# Fitting a minibinder to a glycoside hydrolase

The surface this binder covers is made mostly of loops, with a few strand residues among them, and mixes aromatic, polar and charged side chains. It belongs to a glycoside hydrolase from the Terrabacteria group, possibly a single domain of the enzyme. The 66-residue binder meets it with its second and third helices and the loop that follows.

Target sequence: MNNQANIDQTSKDNSLLPAHFITDKATLSDPHGIYADCCRKFQGIPGIERTEAGSIYTVFYTGTETEGNGNFLLIHRCRDSDGKNACDLDFSETIMAVVPPTENTRCYDPCLWISPDKKLRLFWAQSCGWYDGRCGVWCSVCENPDADVPCFSAPERIANGIMMNKPTVLSSGEWLLPCAVWKVANSEYNYLPAERFSNVYRSTDSGKTYALYSHSDYPDRHFDEHMIYERRDGSLVMLIRAKNGIGEAFSYDRGKTFTGERDSGLGGPNSRFFVRRLKSGRLLLVNHVNFKGRNNLTALLSDDDGQSWKYSLLLDERGDVSYPDGVEGSDGYIYIIYDYNRNSDREILMAKLREEDIIAGRLVSDGSALKIVTNKAFG

Starting binder: FVERVEKAISKFKGVLADFLRALLKEYQEKVAASPGSQREELEADLMFDLSTALEDAGFKLEDYYG

Co-folded model of the target and the binder:
């Protein structure tokens, strides 16, 4: 029995089909092809990861027009990062494009993450129209990220909604994935009205399966773009993008329930932030401070498990800087990626720094640098 | 008010424009269901949501609204 009876129903949901990977170097480097820097007119929303061996992977959302259908992801790699000055890191190698399955879909909001088993995982959203939670979060796994030719597994749909922020591994071993279905009532492109929350998917089998587990519902949340950290007492904090600052919610049962939704007091211009525990035990937050719109992207540290944030380092003072992601490398440096002017300058930027730079409030480490351009589109 | 918003939205295409129109439709439904004393608050909410959607797409609402 074939699926011919379902073809008409799936024509409206073509984003449920898997994306295509383009890995052919001739295609990716064609100066007249849509992947060329001179042909792209939009990019942003980046992700970053670093292997123990020193390969740095970046990903970003891009296209030949503004944000819209047909837009795709590009994955780049910088090999041999050890011992190089930050401004000499070479991200010119395009590893792969993630291309939507049809002309009326897009691939966007990517996440790079190295899981505890040391595999490099790529997550992305697919949508028909602006947003459709049914299109979901997709995943691909690279087991050989340091190889000359890294290979990414076939796309697998793992969740409803969007996930651009890295999973959190709990001290008890399970993975919590911050997936969101946006709060848009009765829209044909937001089909899942019963799941319109800051959702949490969980894996207890090292990413073989994922299941919707819990959520929070902060009233002021806007596009959610939430992220979770575990406090030293084992409780969890979810931070949530909101219209007015950043919301928070708490779990005392390893993420089974989240309660106490409130304003965190951190502030923010209704944009993505990044939060992560560092090897030192401090929390890193990347957010906008003393801002008017999306300016003054700043790294902050907390010594007291998120109760206060007394150290800060300004990363980029300009307007239109946003959407940070980060990783603490095995080399002892923190790598923070972000975007600048998605439709005009179309830059993907990186900062390389150490905790002591943030504590000092200025660069004091020899290998540290700010505002490193890793990619720019010229279309 | 609505005419000015529609004029601003008309300068965009594709999925972004569709989302902006959905925000306007939601506003109009809320206005129909609300007392007139809430009109200014509802207008401010719509302008905020439009501005955020545009900023996420790399545009500034003030360049198009007026």

Every structure and outcome here is computed, and none has been confirmed by experiment. Each round makes one or two swaps in the binder, starting from the best design so far.

## Round 1: Lys7Arg/Ala57Ser

Does Lys7Arg/Ala57Ser damage the interface? No, it is predicted to benefit binding, and both swaps are kept.

On binder helix 3, Ser57 retains alanine's backbone hydrogen bond to target Asn343, and its hydroxyl adds one to target Glu67. Position 7, on helix 1, has no lasting target contact before or after, while binder Asp49 loses its salt bridge to target Lys243. The new hydrogen bond may explain the gain, but neither swap is tested alone.

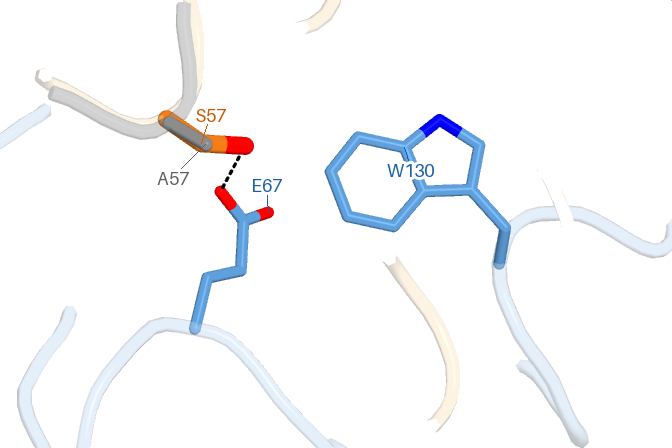
Ala57Ser near target Glu67 and Trp130, with the old side chain gray, the new one orange and target residues blue. Here and below, any dashes link polar atoms that lie close in one sampled model; the text follows the consensus of the predictions, so the two can differ.

## Round 2: Leu16Val/Asp56Glu

Is Leu16Val/Asp56Glu beneficial, detrimental or neutral? Detrimental, according to the prediction, so it is dropped.

On binder helix 2, Val16 rests against target Trp130, as leucine does. On helix 3, Glu56 keeps aspartate's salt bridges to target Arg241 and Arg294, adds one to Arg342, and reaches Trp130 and Phe223. Binder Phe48 and Asp49, however, lose touch with target His222. The longer acid may shift the helix, or the smaller valine may fit less snugly.

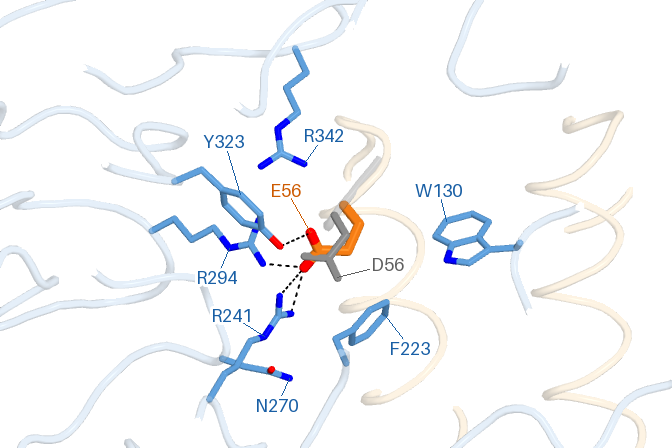
Asp56Glu among target Trp130, Phe223, Arg241, Arg294 and Arg342.

## Round 3: Asp49Asn/Lys60Glu

Does Asp49Asn/Lys60Glu make the binder less sticky? Yes, it is modelled as far less sticky, and neither swap stays.

On binder helix 3, Asn49 preserves the hydrogen bond to target His222. In the binder's loop, Lys60 forms a salt bridge with target Asp320, whereas Glu60 sets one negative charge beside another. That reversal is the likelier cause, though the pairing leaves it unproven.

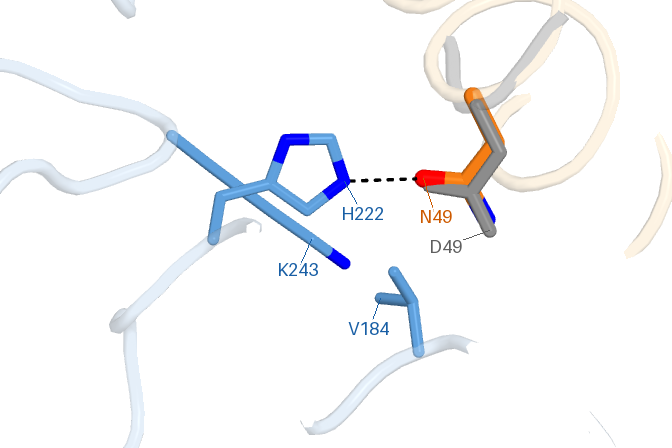
Asp49Asn beside target Val184, His222 and Lys243.

## Round 4: Val15Gly/Leu16Asn

Does Val15Gly/Leu16Asn bind less well than the best design so far? Yes, predicted binding is far weaker, and the pair is discarded.

Binder Val15 and Leu16, on helix 2, both lie against target Trp130, and the valine also meets target Gly68 and Gly129. The variant cannot be placed reliably on the target. Glycine and asparagine plausibly strip away a nonpolar patch, and both are poor helix formers.

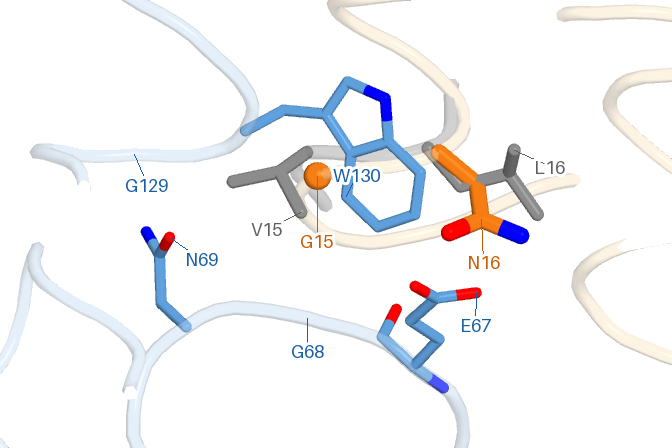
Val15Gly/Leu16Asn near target Gly68, Gly129 and Trp130.

## Round 5: Gly58Thr

Does Gly58Thr harm the interface? Yes, binding is expected to suffer badly, so glycine stays.

Binder Gly58, in the loop after helix 3, only grazes target Arg342 and Asn343. With threonine, no dependable binding arrangement emerges. The loop may need a backbone shape that glycine adopts easily, or lack room for a branched side chain.

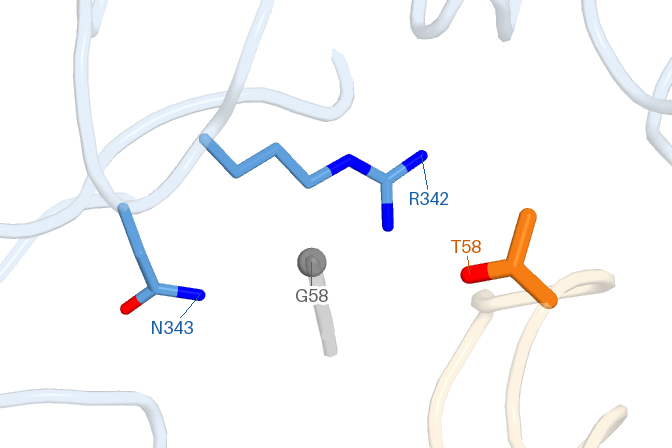
Gly58Thr, overlaid on the earlier design's pose, near target Arg342 and Asn343.

## Round 6: Ala22Tyr

Would you call Ala22Tyr helpful, harmful or neutral? Harmful to predicted binding, so it is set aside.

On binder helix 2, Ala22 touches target Tyr189. Tyrosine keeps that contact and adds packing and a hydrogen bond with target Asn186. These contacts do not explain the decline.

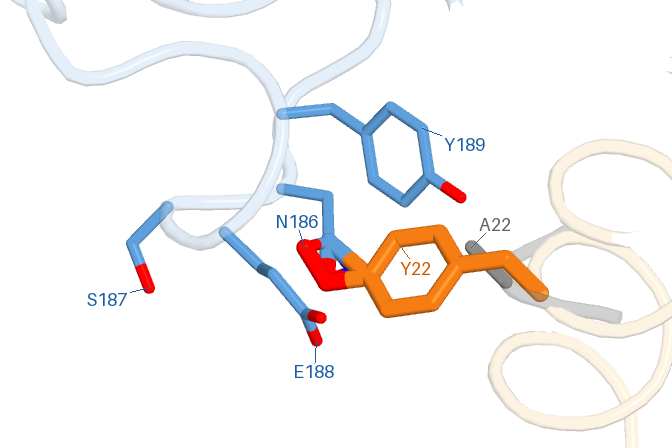
Ala22Tyr beside target Asn186 and Tyr189.

## Round 7: Phe48Ser/Ala53Tyr

With Phe48Ser/Ala53Tyr, does the binder lose grip? Yes, its computed grip is much weaker, and both swaps are rejected.

Both sit on binder helix 3. Phe48 leans on target His222 and Lys243, while serine makes no stable contact. Ala53 just brushes target Trp130 and Phe223, while tyrosine presses against Phe223 and His222 and hydrogen-bonds to the latter. Binder Asp49 loses its own bond to that histidine, and binder Thr52 leaves target Phe223. The large ring may displace its neighbours, but its effect cannot be separated from serine's.

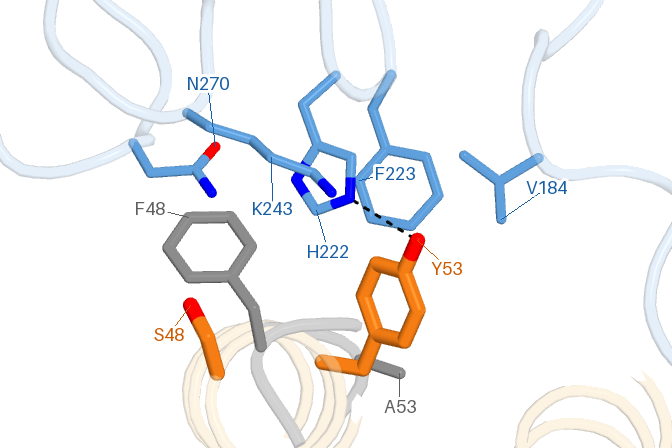
Phe48Ser/Ala53Tyr near target His222, Phe223 and Lys243.

## Round 8: Lys25Tyr

Is Lys25Tyr a weaker binder than the best design so far? Yes, it is predicted to be weaker, so lysine remains.

Binder Lys25, on helix 2, lies just within reach of target Glu188, whereas tyrosine finds no steady partner. Losing a loose charge attraction may be the cost, even though binder Asp49 regains its salt bridge to target Lys243.

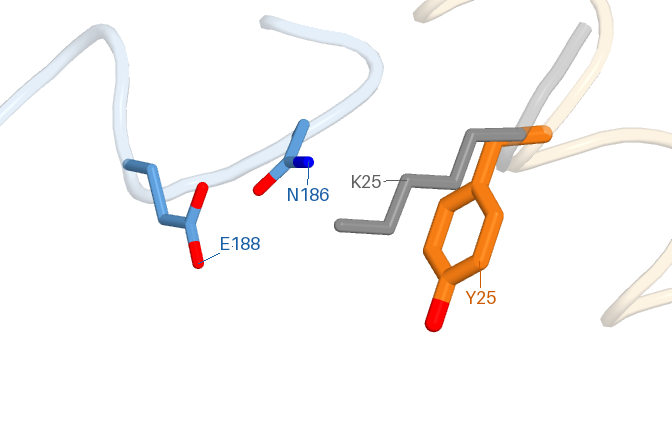
Lys25Tyr near target Asn186 and Glu188.

## Round 9: Phe48Glu

Does Phe48Glu weaken the interface? No, binding is expected to benefit, and the swap is carried forward.

On binder helix 3, Glu48 gives up phenylalanine's contact with target His222 but still lies against target Lys243. An acid plausibly suits that positive neighbour, although no salt bridge appears between them.

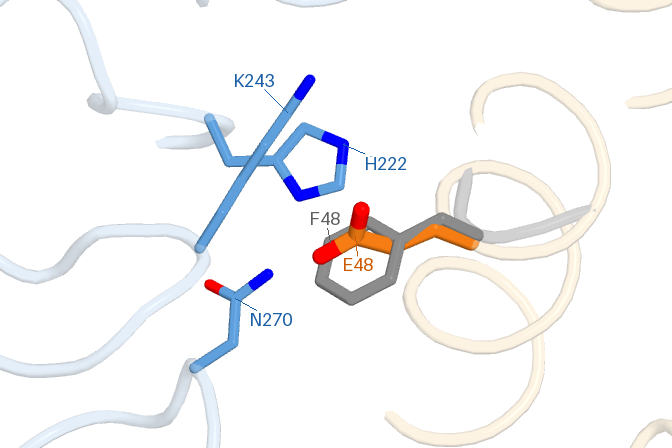
Phe48Glu beside target His222, Lys243 and Asn270.

## Round 10: Val15Ile

Which describes Val15Ile: beneficial, detrimental or neutral? Beneficial in the prediction, and it joins the best design so far.

On binder helix 2, Ile15 keeps valine's contacts with target Gly68, Gly129 and Trp130 and extends to Asn69 and Arg106. Its extra carbon probably fills spare room while preserving a branched, nonpolar shape.

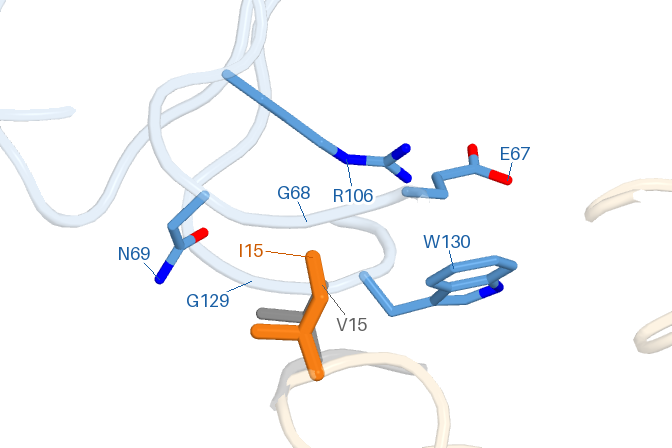
Val15Ile among target Gly68, Asn69, Arg106, Gly129 and Trp130.

## Round 11: Phe19His

Does the binder become less sticky with Phe19His? Yes, far less by prediction, so the swap is dropped.

Binder Phe19, on helix 2, nestles among target Trp130, Tyr189 and Phe223. Histidine holds only the tryptophan. Binder Ile15 also loses target Asn69, and binder Ala22 loses target Tyr189. The smaller, more polar ring seems unable to span this aromatic cluster.

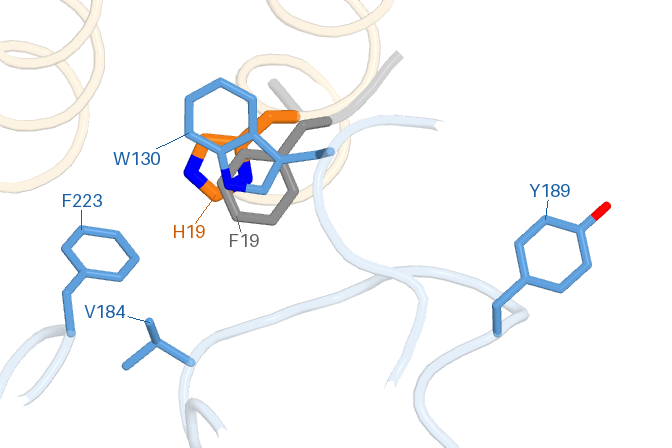
Phe19His among target Trp130, Tyr189 and Phe223.

## Round 12: Glu26His

Does Glu26His bind less well than the best design so far? Yes, modelled binding falls, and glutamate stays.

On binder helix 2, Glu26 rests on target Asn186. Histidine instead meets target Ala185 and hydrogen-bonds to its backbone. Farther away, binder Glu48 loses target Lys243, which pairs with binder Asp49. These traded contacts offer no clear reason for the loss.

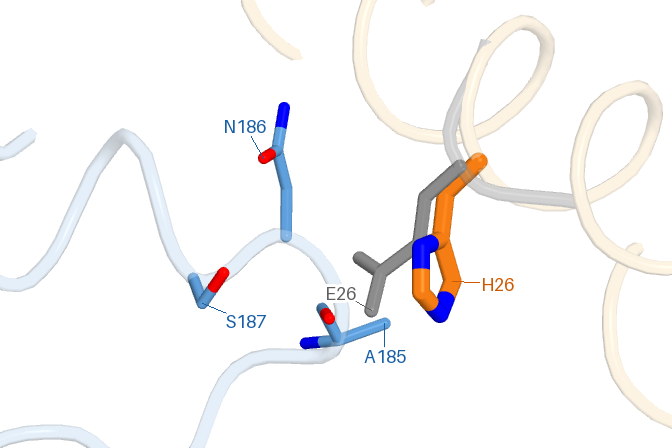
Glu26His beside target Ala185, Asn186 and Ser187.

## Round 13: Glu48Lys

Is the interface damaged by Glu48Lys? Yes, predicted binding suffers, so binder Glu48 is retained.

Lysine at this helix 3 position trades contact with target Lys243 for a hydrogen bond to target Asn244. The binder's helix 2 also loses contacts with target Asn186 and Tyr189. Repulsion between the lysines is a reasonable inference, consistent with glutamate outperforming phenylalanine here.

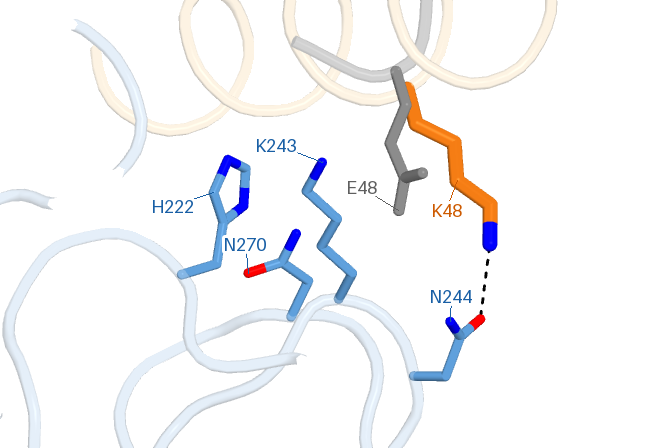
Glu48Lys near target Lys243 and Asn244.

## Round 14: Phe19Ile

Does Phe19Ile help, hurt or make no difference? It hurts predicted binding severely and is discarded.

Without binder Phe19 reaching from helix 2 to target Trp130, Tyr189 and Phe223, this variant has no trustworthy placement. Isoleucine is nonpolar, so greasiness alone appears insufficient. Together with the histidine result, this suggests a need for a broad, nonpolar ring.

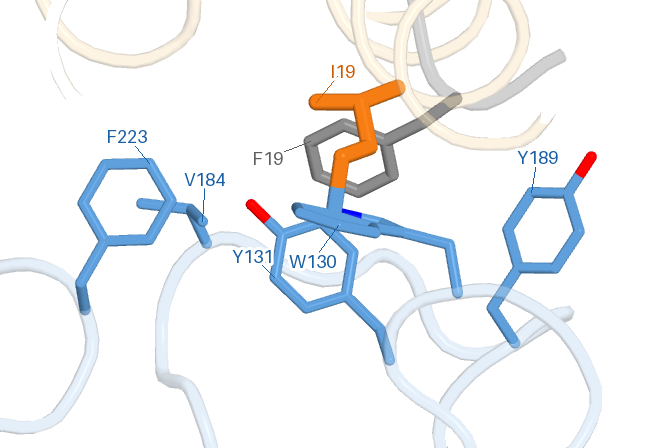
Phe19Ile near target Trp130, Tyr189 and Phe223.

## Round 15: Asp18Gln/Glu55Gln

Does Asp18Gln/Glu55Gln loosen the binder's hold? Yes, the computed hold is weaker, and neither swap is kept.

Binder position 18, on helix 2, only skims target Tyr189 either way. On helix 3, Gln55 still lies against target Arg294 but lacks glutamate's salt bridge to it. That loss may outweigh relief from the like charge of target Asp320, although either swap could contribute.

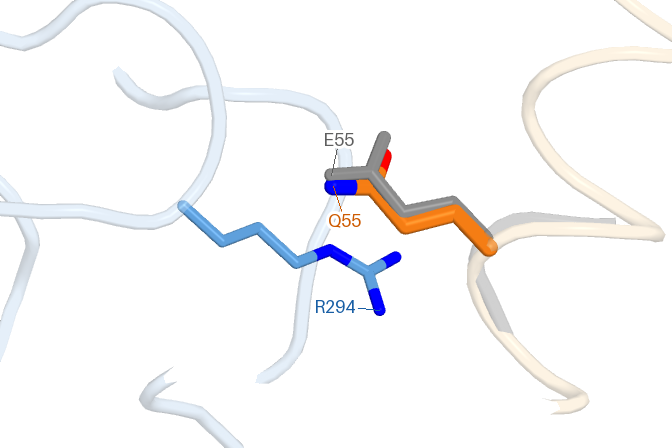
Glu55Gln beside target Arg294.

## Round 16: Asp56Met

Does Asp56Met bind more weakly than the best design so far? Yes, it is predicted to bind far more weakly, so aspartate stays.

Binder Asp56, on helix 3, forms salt bridges with target Arg241 and Arg294 and a hydrogen bond with Tyr323. Methionine loses these, keeps the backbone bond to target Arg342, and settles against target Trp130, Trp182 and Phe223. Nonpolar packing apparently cannot replace the charged network.

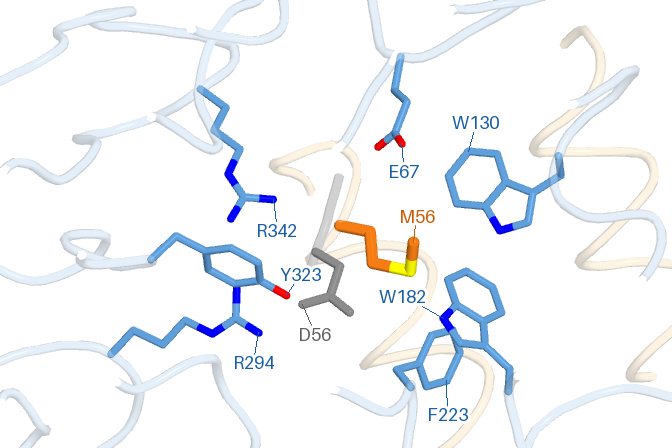
Asp56Met among target Trp130, Trp182, Phe223, Arg294 and Tyr323.

## The best design

The best design overall comes from round 10 and carries Lys7Arg/Val15Ile/Phe48Glu/Ala57Ser. Its interface is modelled with confidence, and its predicted binding is far better than the starting design's.

Final binder: FVERVERAISKFKGILADFLRALLKEYQEKVAASPGSQREELEADLMEDLSTALEDSGFKLEDYYG

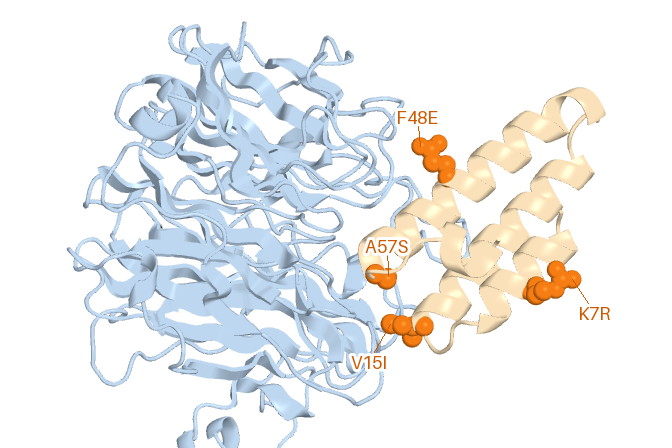
The whole final complex, with the target pale blue, the binder pale orange and side chains that differ from the start as orange spheres.

## What this target wants

On binder helix 2, the predictions favor nonpolar side chains around target Trp130: isoleucine at 15, leucine at 16, and phenylalanine at 19, which also reaches target Tyr189 and Phe223. Farther along that helix, they prefer Ala22, Lys25 and Glu26 to the rings tried there.

On helix 3 and the following loop, they favor complementary charges: binder Asp56 facing target Arg241 and Arg294, and binder Glu48 beside target Lys243. Paired swaps give less certain support for an acid at 55, a base at 60 facing target Asp320, a small residue at 53, and serine at 57 for target Glu67. Glycine is preferred to threonine at binder position 58.

The predictions argue against thinning the nonpolar patch, removing the acid at binder position 56, or placing new like charges beside target Lys243 and Asp320. Added bulk deserves caution too, since several larger side chains gain contacts while predicted binding falls.